The starting design was a 92-residue minibinder against a Lon protease-like protein from Nonomuraea.

Target: MVSWVFAAERSSVDGARHATRDRLARWGLHHRIAAAESLVGELVEAAVGTCDRFRLTLTTEDGLLRGEVERLDPVPSRPDRRAHHLLARLACCWGDAATPEGAADWFELPASGSIHA

Starting design: MSEEERRRRRLSRRARRYVRRATRNLRRLLARMPVDPDDPDSASTANINVDGLSYEEGLRLAEEFSRLPGVSAELVPVGPDILGLAIVLRPR

This is the structural model for those sequences.
């Protein structure tokens, strides 16, 4: 499990994508980098303008890669869920939940079946 | 055994596997979805890609899980030609 906190600004989109790419490479999940980076980019883009900061968390557990973007100190959000078609195309599961600090959007991708033999 | 019978058996086995996978994902997600019992407006949502289930199988799953306390499950379009099982969990 690894997490980062970013300012919710346009420039942080590329930072979050880079952090995702770098971490997945270290975890040997090269075949998931493109999908995870795209999903993180979309969730972070949706967070820009709805909060002051966000926390990106990446977790591998039970054969799944989970990405989570938690909006910290959120303002009253606009109801805009433009990432739905990308989530449906790339993720096996996705959702949202309230958190103690705000709200989080998450996705899951298969991590099992990595080529390592 | 005819080729049609063999084909039906393969399709049926595939469909049962997808149903088991979707059911397992639902149970796992319901166990992890946070709900604040002290906030009646709190809710968690999850969506499962059920590409591979028939429309009828998806409806049956949605009905079965909607009988659980605090659970609302619905089969919805989540993309072009893509069905998803949408779950909302609220405090009970």
């Amino acid at each position: 499990m690894v997490s980062w906190v970013f300012a919710a600004e346009r420039s942080s989109v590329d930072g979050a994508r880079h952090a995702t790419r770098d971490r997945l490479a270290r975890w040997g999940l090269h075949h998931r980098i493109a999908a995870a980076e795209s999903l993180v980019g979309e969730l972070v883009e949706a967070a820009v303008g709805t909060c002051d900061r966000f926390r990106l968390t990446l977790t591998t557990e039970d054969g799944l890669l989970r990405g989570e973007v938690e909006r910290l100190d959120p303002v009253p959000s606009r109801p805009d869920r433009r990432a739905h078609h990308l989530l449906a195309r790339l993720a096996c599961c996705w959702g949202d939940a309230a958190t103690p600090e705000g709200a989080a959007d998450w996705f899951e991708l298969p991590a099992s079946g990595s080529i390592h033999a | 055994m005819s080729e049609e019978e063999r084909r039906r058996r393969r399709l049926s086995r595939r469909a049962r596997r997808y149903v088991r996978r979707a059911t397992r994902n639902l149970r796992r997600l319901l166990a992890r979805m946070p709900v604040d019992p002290d906030d009646p407006d709190s809710a968690s949502t999850a969506n499962i890609n059920v590409d591979g289930l028939s429309y009828e199988e998806g409806l049956r799953l949605a009905e079965e899980f909607s009988r659980l306390p605090g659970v609302s499950a619905e089969l919805v379009p989540v993309g072009p030609d893509i069905l998803g099982l949408a779950i909302v969990l609220r405090p009970r």

The binder's first strand (Thr45 to Asn49) paired with the target's strand from Cys92 to Asp96 through backbone hydrogen bonds. Its second helix lay across the target's sheet, meeting Leu64, Cys93, Trp106 and Glu108. All structures and binding effects described here were predicted by computation, not measured in a laboratory.

## Mutant 1: positions 28 and 45

The binder mutations were Arg28→Glu and Thr45→Asp. Arg28 had touched the target's Leu64 and formed a salt bridge with its Glu108, while Thr45 packed against and hydrogen-bonded to target Asp96. The predicted outcome was a large loss of binding.

The binder shifted. Glu28 paired with target Arg66, but Asp45 put a negative charge beside target Asp96. That repulsion was a plausible cause, although neither mutation was tested alone.

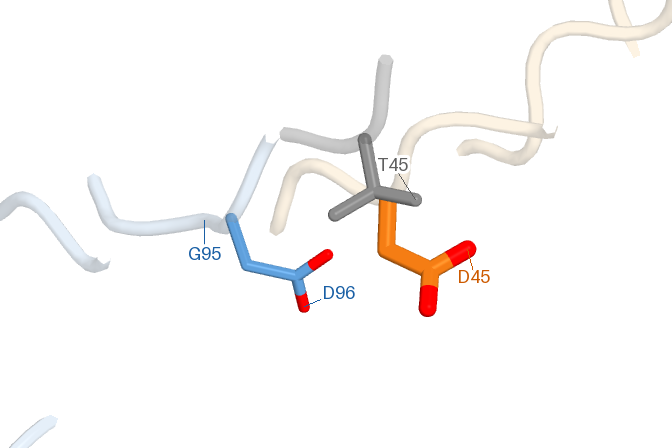
Thr45→Asp beside target Gly95 and Asp96, with the old side chain gray, the new one orange and target residues blue. Here and below, any dashes link polar atoms that lie close in one sampled model; a bond that most other predictions lack is treated as absent in the text.

## Mutant 2: positions 43, 44 and 46

Ala43→Glu, Ser44→Gly and Ala46→Arg came together. Ala43 and Ser44 had only grazed the target around Ala97, whereas Ala46 rested on target Trp106. Interaction with the target was predicted to be strongly disfavoured.

No reliable binding arrangement emerged. A long, charged arginine may not have fitted where alanine's methyl group sat, though the other mutations could have contributed.

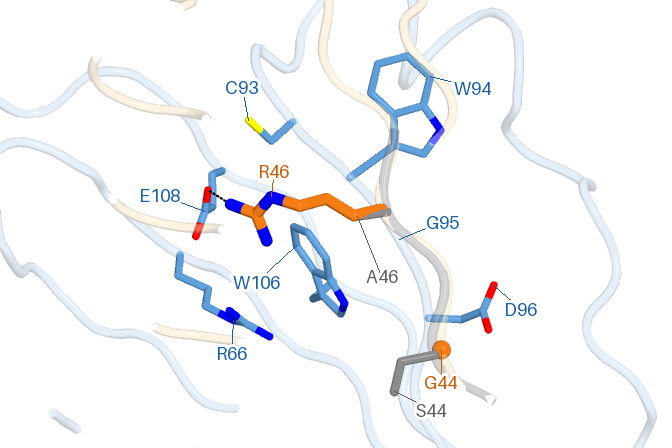
Ala46→Arg and Ser44→Gly, with the target's Cys93 to Asp96 strand and Trp106.

## Mutant 3: position 82

Ile82→Tyr replaced a residue that brushed target Ala88. It was expected to leave binding about as it was.

The larger ring packed against target Arg89, but the binder's Thr45 lost several contacts with target Asp96. Gain and loss may have cancelled, and the starting sequence remained the working design.

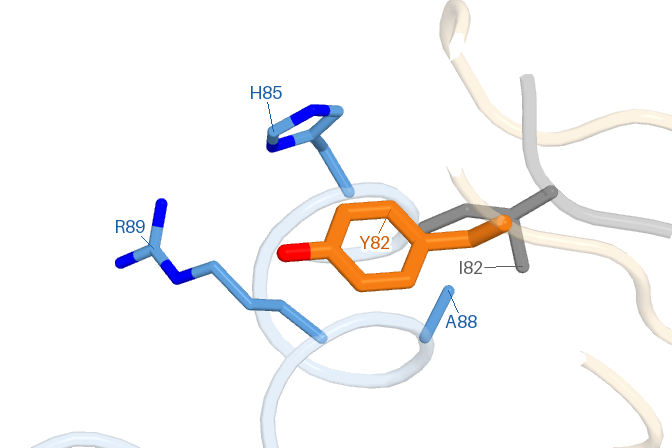
Ile82→Tyr near target His85, Ala88 and Arg89.

## Mutant 4: positions 45, 79 and 82

This mutant combined Thr45→Ile, Gly79→Leu and Ile82→Leu. Thr45 had engaged target Asp96, Gly79 had no lasting contact, and Ile82 lay just within reach of target Ala88. The modelled interface bound much as before, so none was kept.

Leu79 packed against the target's His85, Ala88 and Arg89, and Leu82 against its Ala88. Ile45 retained only backbone pairing with target Asp96, and the binder's Asn47 and Asn49 lost hydrogen bonds. New packing apparently offset lost polar contacts.

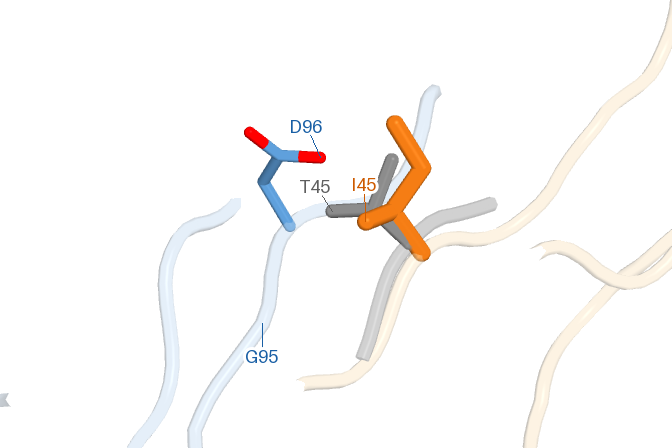
Thr45→Ile beside target Gly95 and Asp96.

## Mutant 5: positions 29, 49 and 82

The mutations were Leu29→His, Asn49→His and Ile82→Val. Leu29 had packed on the target's Cys93 and Trp106, Asn49 had hydrogen-bonded to the backbone of its Ala88 and Cys92, and Ile82 had skimmed its Ala88. The mutant was expected roughly to equal the working design, which stayed in place.

In a shifted pose, His29 hydrogen-bonded to target Arg66 and Val82 made no stable contact. His49 preserved asparagine's hydrogen bonds and added one to the backbone of target Ala91, suggesting that another polar donor could serve here.

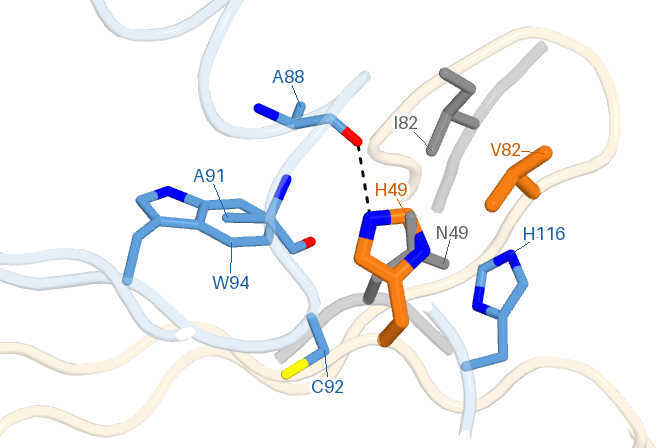
Asn49→His and Ile82→Val, with target Ala88, Ala91, Cys92 and Trp94.

## Mutant 6: position 46

Ala46→Lys changed only the residue resting on target Trp106. The predicted interaction suffered severely.

The binder could no longer be placed with confidence. This substitution alone was enough, probably because a long, charged side chain could not be accommodated against the tryptophan while the strands stayed paired.

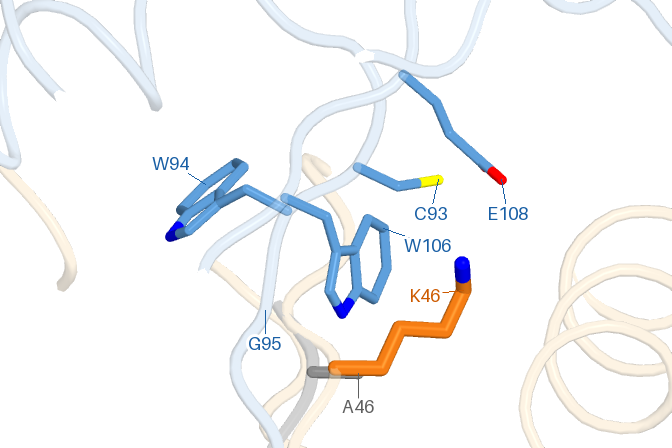
Ala46→Lys among target Cys93, Trp94, Gly95, Trp106 and Glu108.

## Mutant 7: positions 46 and 78

Ala46→Ser accompanied Val78→Ala. Ala46 had contacted target Trp106, and Val78 the target's Ala88 and Trp94. The computed outcome was a loss of binding.

Ser46 hardly reached target Trp106, Ala78 kept only target Trp94, and the binder moved, taking its Leu29 off the target's Cys93 and Trp106. Both mutations reduced nonpolar contact, so either could have been responsible.

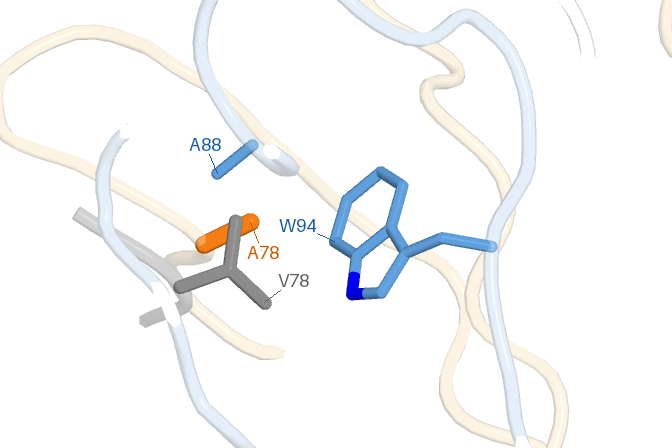
Val78→Ala beside target Ala88 and Trp94.

## Mutant 8: positions 44 and 46

Ser44→Arg and Ala46→Phe replaced a residue lightly touching the target's Asp96 and Ala97 and the one against its Trp106. Under these mutations, the modelled interaction was heavily disfavoured.

No dependable pose was found. Phenylalanine is nonpolar, so bulk alone may have been an obstacle at position 46, although Arg44 could have shared the blame.

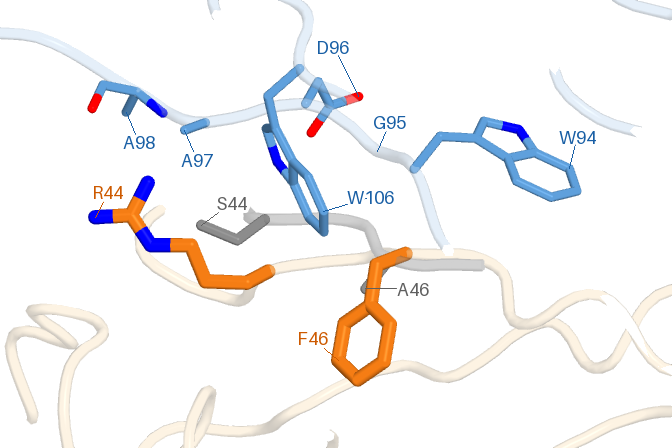
Ala46→Phe and Ser44→Arg, with the target's Trp94 to Ala98 stretch and Trp106.

## Mutant 9: positions 25 and 29

Asn25→Leu and Leu29→His lay a helical turn apart. Both old residues had touched target Cys93, and Leu29 also target Trp106. The pair was expected to improve binding, and this became the working design.

Leu25 packed on the target's Cys93 and Trp106, and His29 on the same tryptophan. The binder's Arg24 took over the salt bridge to target Glu108, while its Arg28 turned to target Glu61. Leucine probably suited this nonpolar patch better than asparagine, but its contribution was not isolated.

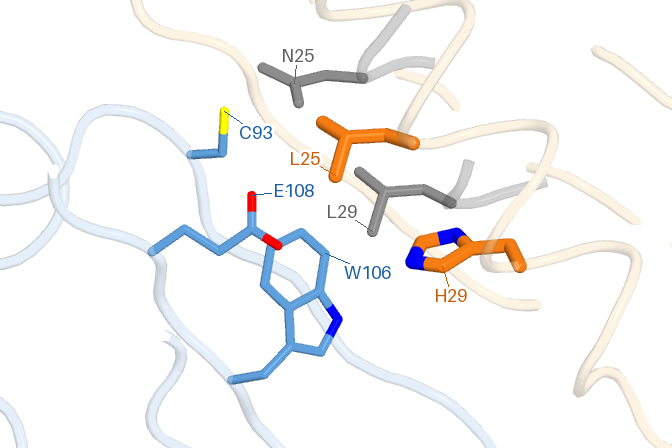
Leu29→His and Asn25→Leu near target Cys93, Trp106 and Glu108, with the old binder superimposed on the new pose.

## Mutant 10: positions 20 and 43

Arg20→Lys altered a residue with no persistent target contact, and Ala43→Pro one that brushed the target's Asp96 and Ala98. The modelled interface bound worse.

Neither new residue held onto the target, and the binder's Arg28 stopped packing on target Arg66. Proline may have constrained the loop leading into the first strand, but the contacts gave no clear explanation.

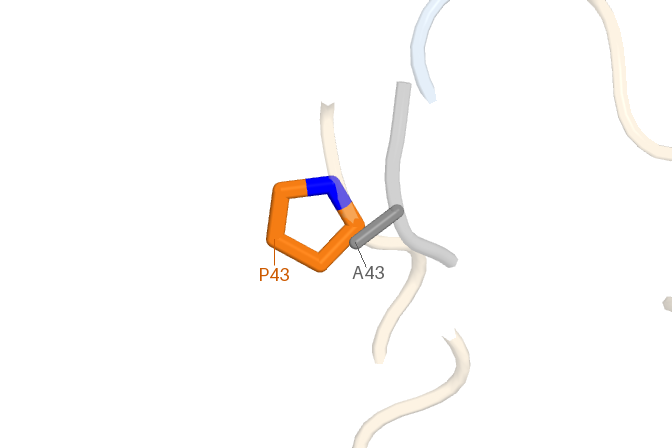
Ala43→Pro, with no target residue close enough to draw.

## Mutant 11: position 49

Asn49→Met replaced the side chain that hydrogen-bonded to the backbone of target Ala88. The mutant was expected to fall far short of the working design.

Met49 kept its backbone pairing with target Cys92 and packed on target Trp94, but its side chain had no hydrogen bond to donate. The pose shifted, and the binder's Arg24 and Leu25 lost contacts. Since histidine had been tolerated, a polar side chain here probably helped position the binder.

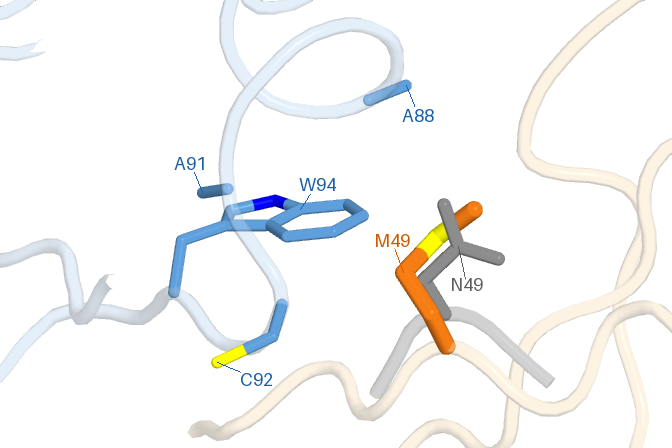
Asn49→Met among target Ala88, Ala91, Cys92 and Trp94.

## Mutant 12: position 50

Val50→Leu changed a loop residue that made no regular contact with the target. The predicted interaction benefited, and the mutation was carried forward.

Leu50 also stayed clear of the target, so contacts did not explain the gain. It may have steadied the binder just beyond the paired strand.

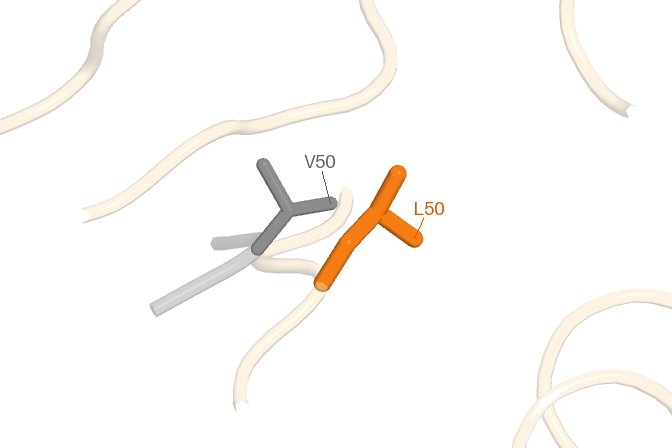
Val50→Leu, with no target residue near enough to show.

## Mutant 13: positions 28, 30 and 51

The mutations were Arg28→Asp, Leu30→Arg and Asp51→Pro. Arg28 had paired with target Glu61 but also pressed against the positively charged target Arg66. Leu30 had no steady contact, and Asp51 grazed target His116. The predicted outcome was a gain in binding, and all three entered the working design.

Asp28 formed a salt bridge with target Arg66, while Arg30 and Pro51 made no lasting contact. Turning repulsion into attraction was a likely, though unisolated, benefit. Glu28 had made the same bridge in mutant 1, where Asp45 may have outweighed it.

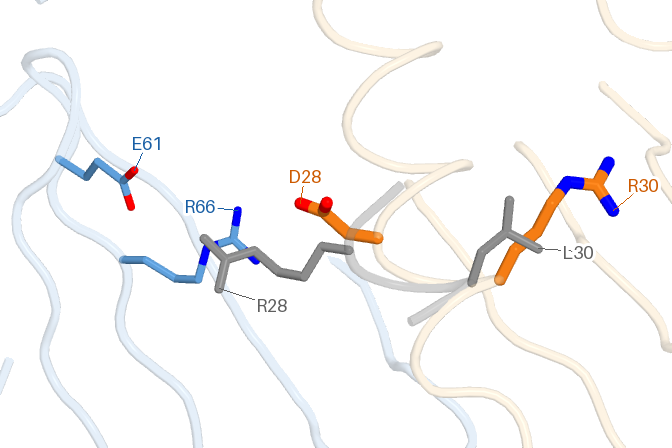
Arg28→Asp and Leu30→Arg, with target Glu61 and Arg66.

## Mutant 14: position 33

Met33→Ala shortened a loop residue that only skimmed target Ala98. The computed interaction was strongly disfavoured.

Ala33 still skimmed that residue, but the binder's Pro34 and Ser44 lost their packing and hydrogen bond to it, respectively. Methionine may have supported the loop that positioned them.

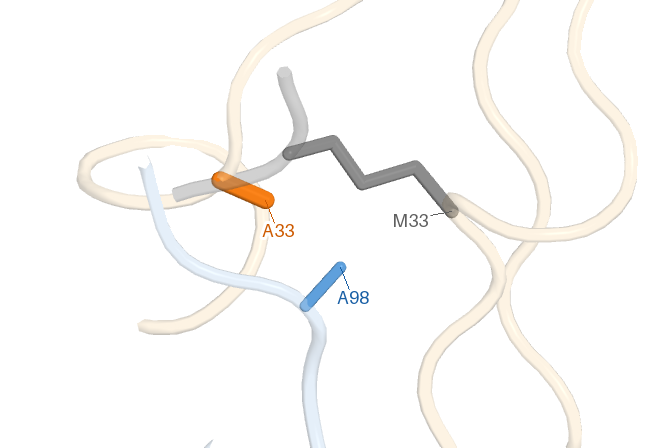
Met33→Ala near target Ala98.

## Mutant 15: position 46

Ala46→Gly removed the methyl group lying against target Trp106. It was expected to weaken binding greatly.

Gly46 scarcely touched the target. Lost packing and a more flexible strand were both plausible causes. Taken with the earlier substitutions, this suggested a space closely fitted to alanine.

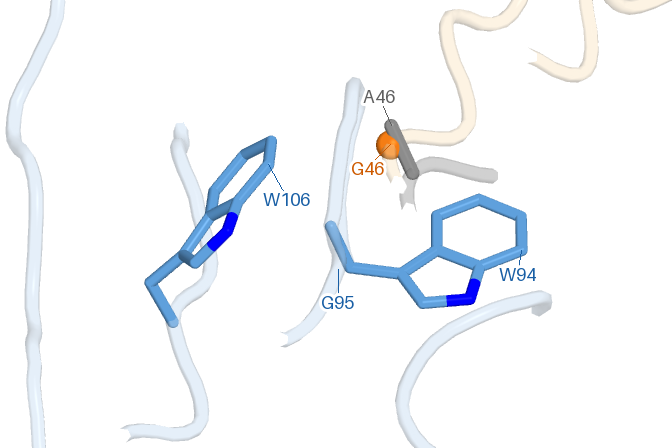
Ala46→Gly beside target Trp94, Gly95 and Trp106.

## Mutant 16: positions 21, 43 and 44

Arg21→Thr, Ala43→Leu and Ser44→Arg were combined. Arg21 had brushed the target's Cys92 and Cys93, Ala43 had brushed its Asp96 and Ala98, and Ser44 had hydrogen-bonded to its Ala98 backbone. The modelled interface bound far worse.

The new residues made only glancing contacts. The Ser44 hydrogen bond disappeared, as did the one between binder His29 and target Trp106. Losing the small serine may have loosened this region, though no mutation could be singled out.

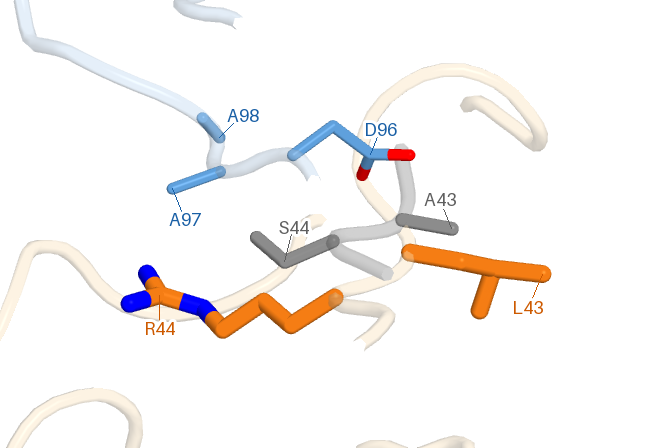
Ser44→Arg and Ala43→Leu near target Asp96, Ala97 and Ala98.

## The final design and the target's preferences

The best design was mutant 13, carrying Asn25→Leu, Arg28→Asp, Leu29→His, Leu30→Arg, Val50→Leu and Asp51→Pro. It was predicted to bind far better than the start, through a confidently modelled interface.

Final design: MSEEERRRRRLSRRARRYVRRATRLLRDHRARMPVDPDDPDSASTANINLPGLSYEEGLRLAEEFSRLPGVSAELVPVGPDILGLAIVLRPR

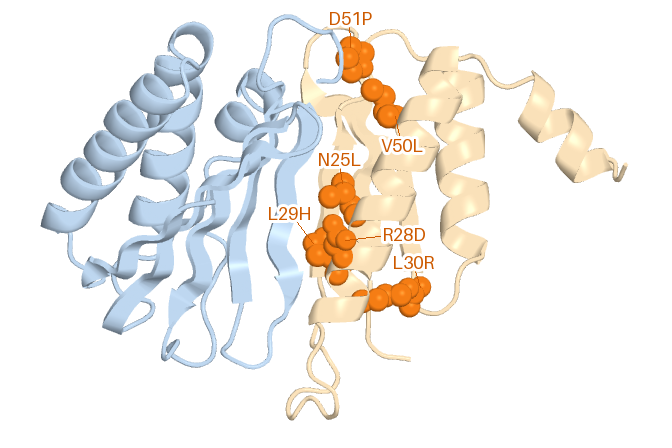
The final complex, with the target pale blue, the binder pale orange and side chains that differ from the start as orange spheres.

The predictions favoured a binder strand paired with the target's Cys92 to Asp96 edge. Along it, they favoured alanine at position 46 against target Trp106, a hydrogen-bond donor at 49 and small or uncharged polar residues at 44 and 45, with Asn47 and Ile48 meeting the target's Trp94 and Cys93.

On the helix, the favoured arrangement covered target Trp106 with Leu25 and His29 and matched the surrounding charges: binder Arg24 to target Glu108, Asp28 to target Arg66, and Arg32 to target Glu68. Met33 and Leu50 were preferred despite little or no direct contact.

The predictions argued against enlarging or removing the Ala46 side chain, placing methionine at 49 and trimming Met33. Less certainly, they disfavoured an acid at 45 or arginine at 44. Extra packing from positions 79 and 82 brought no net predicted gain.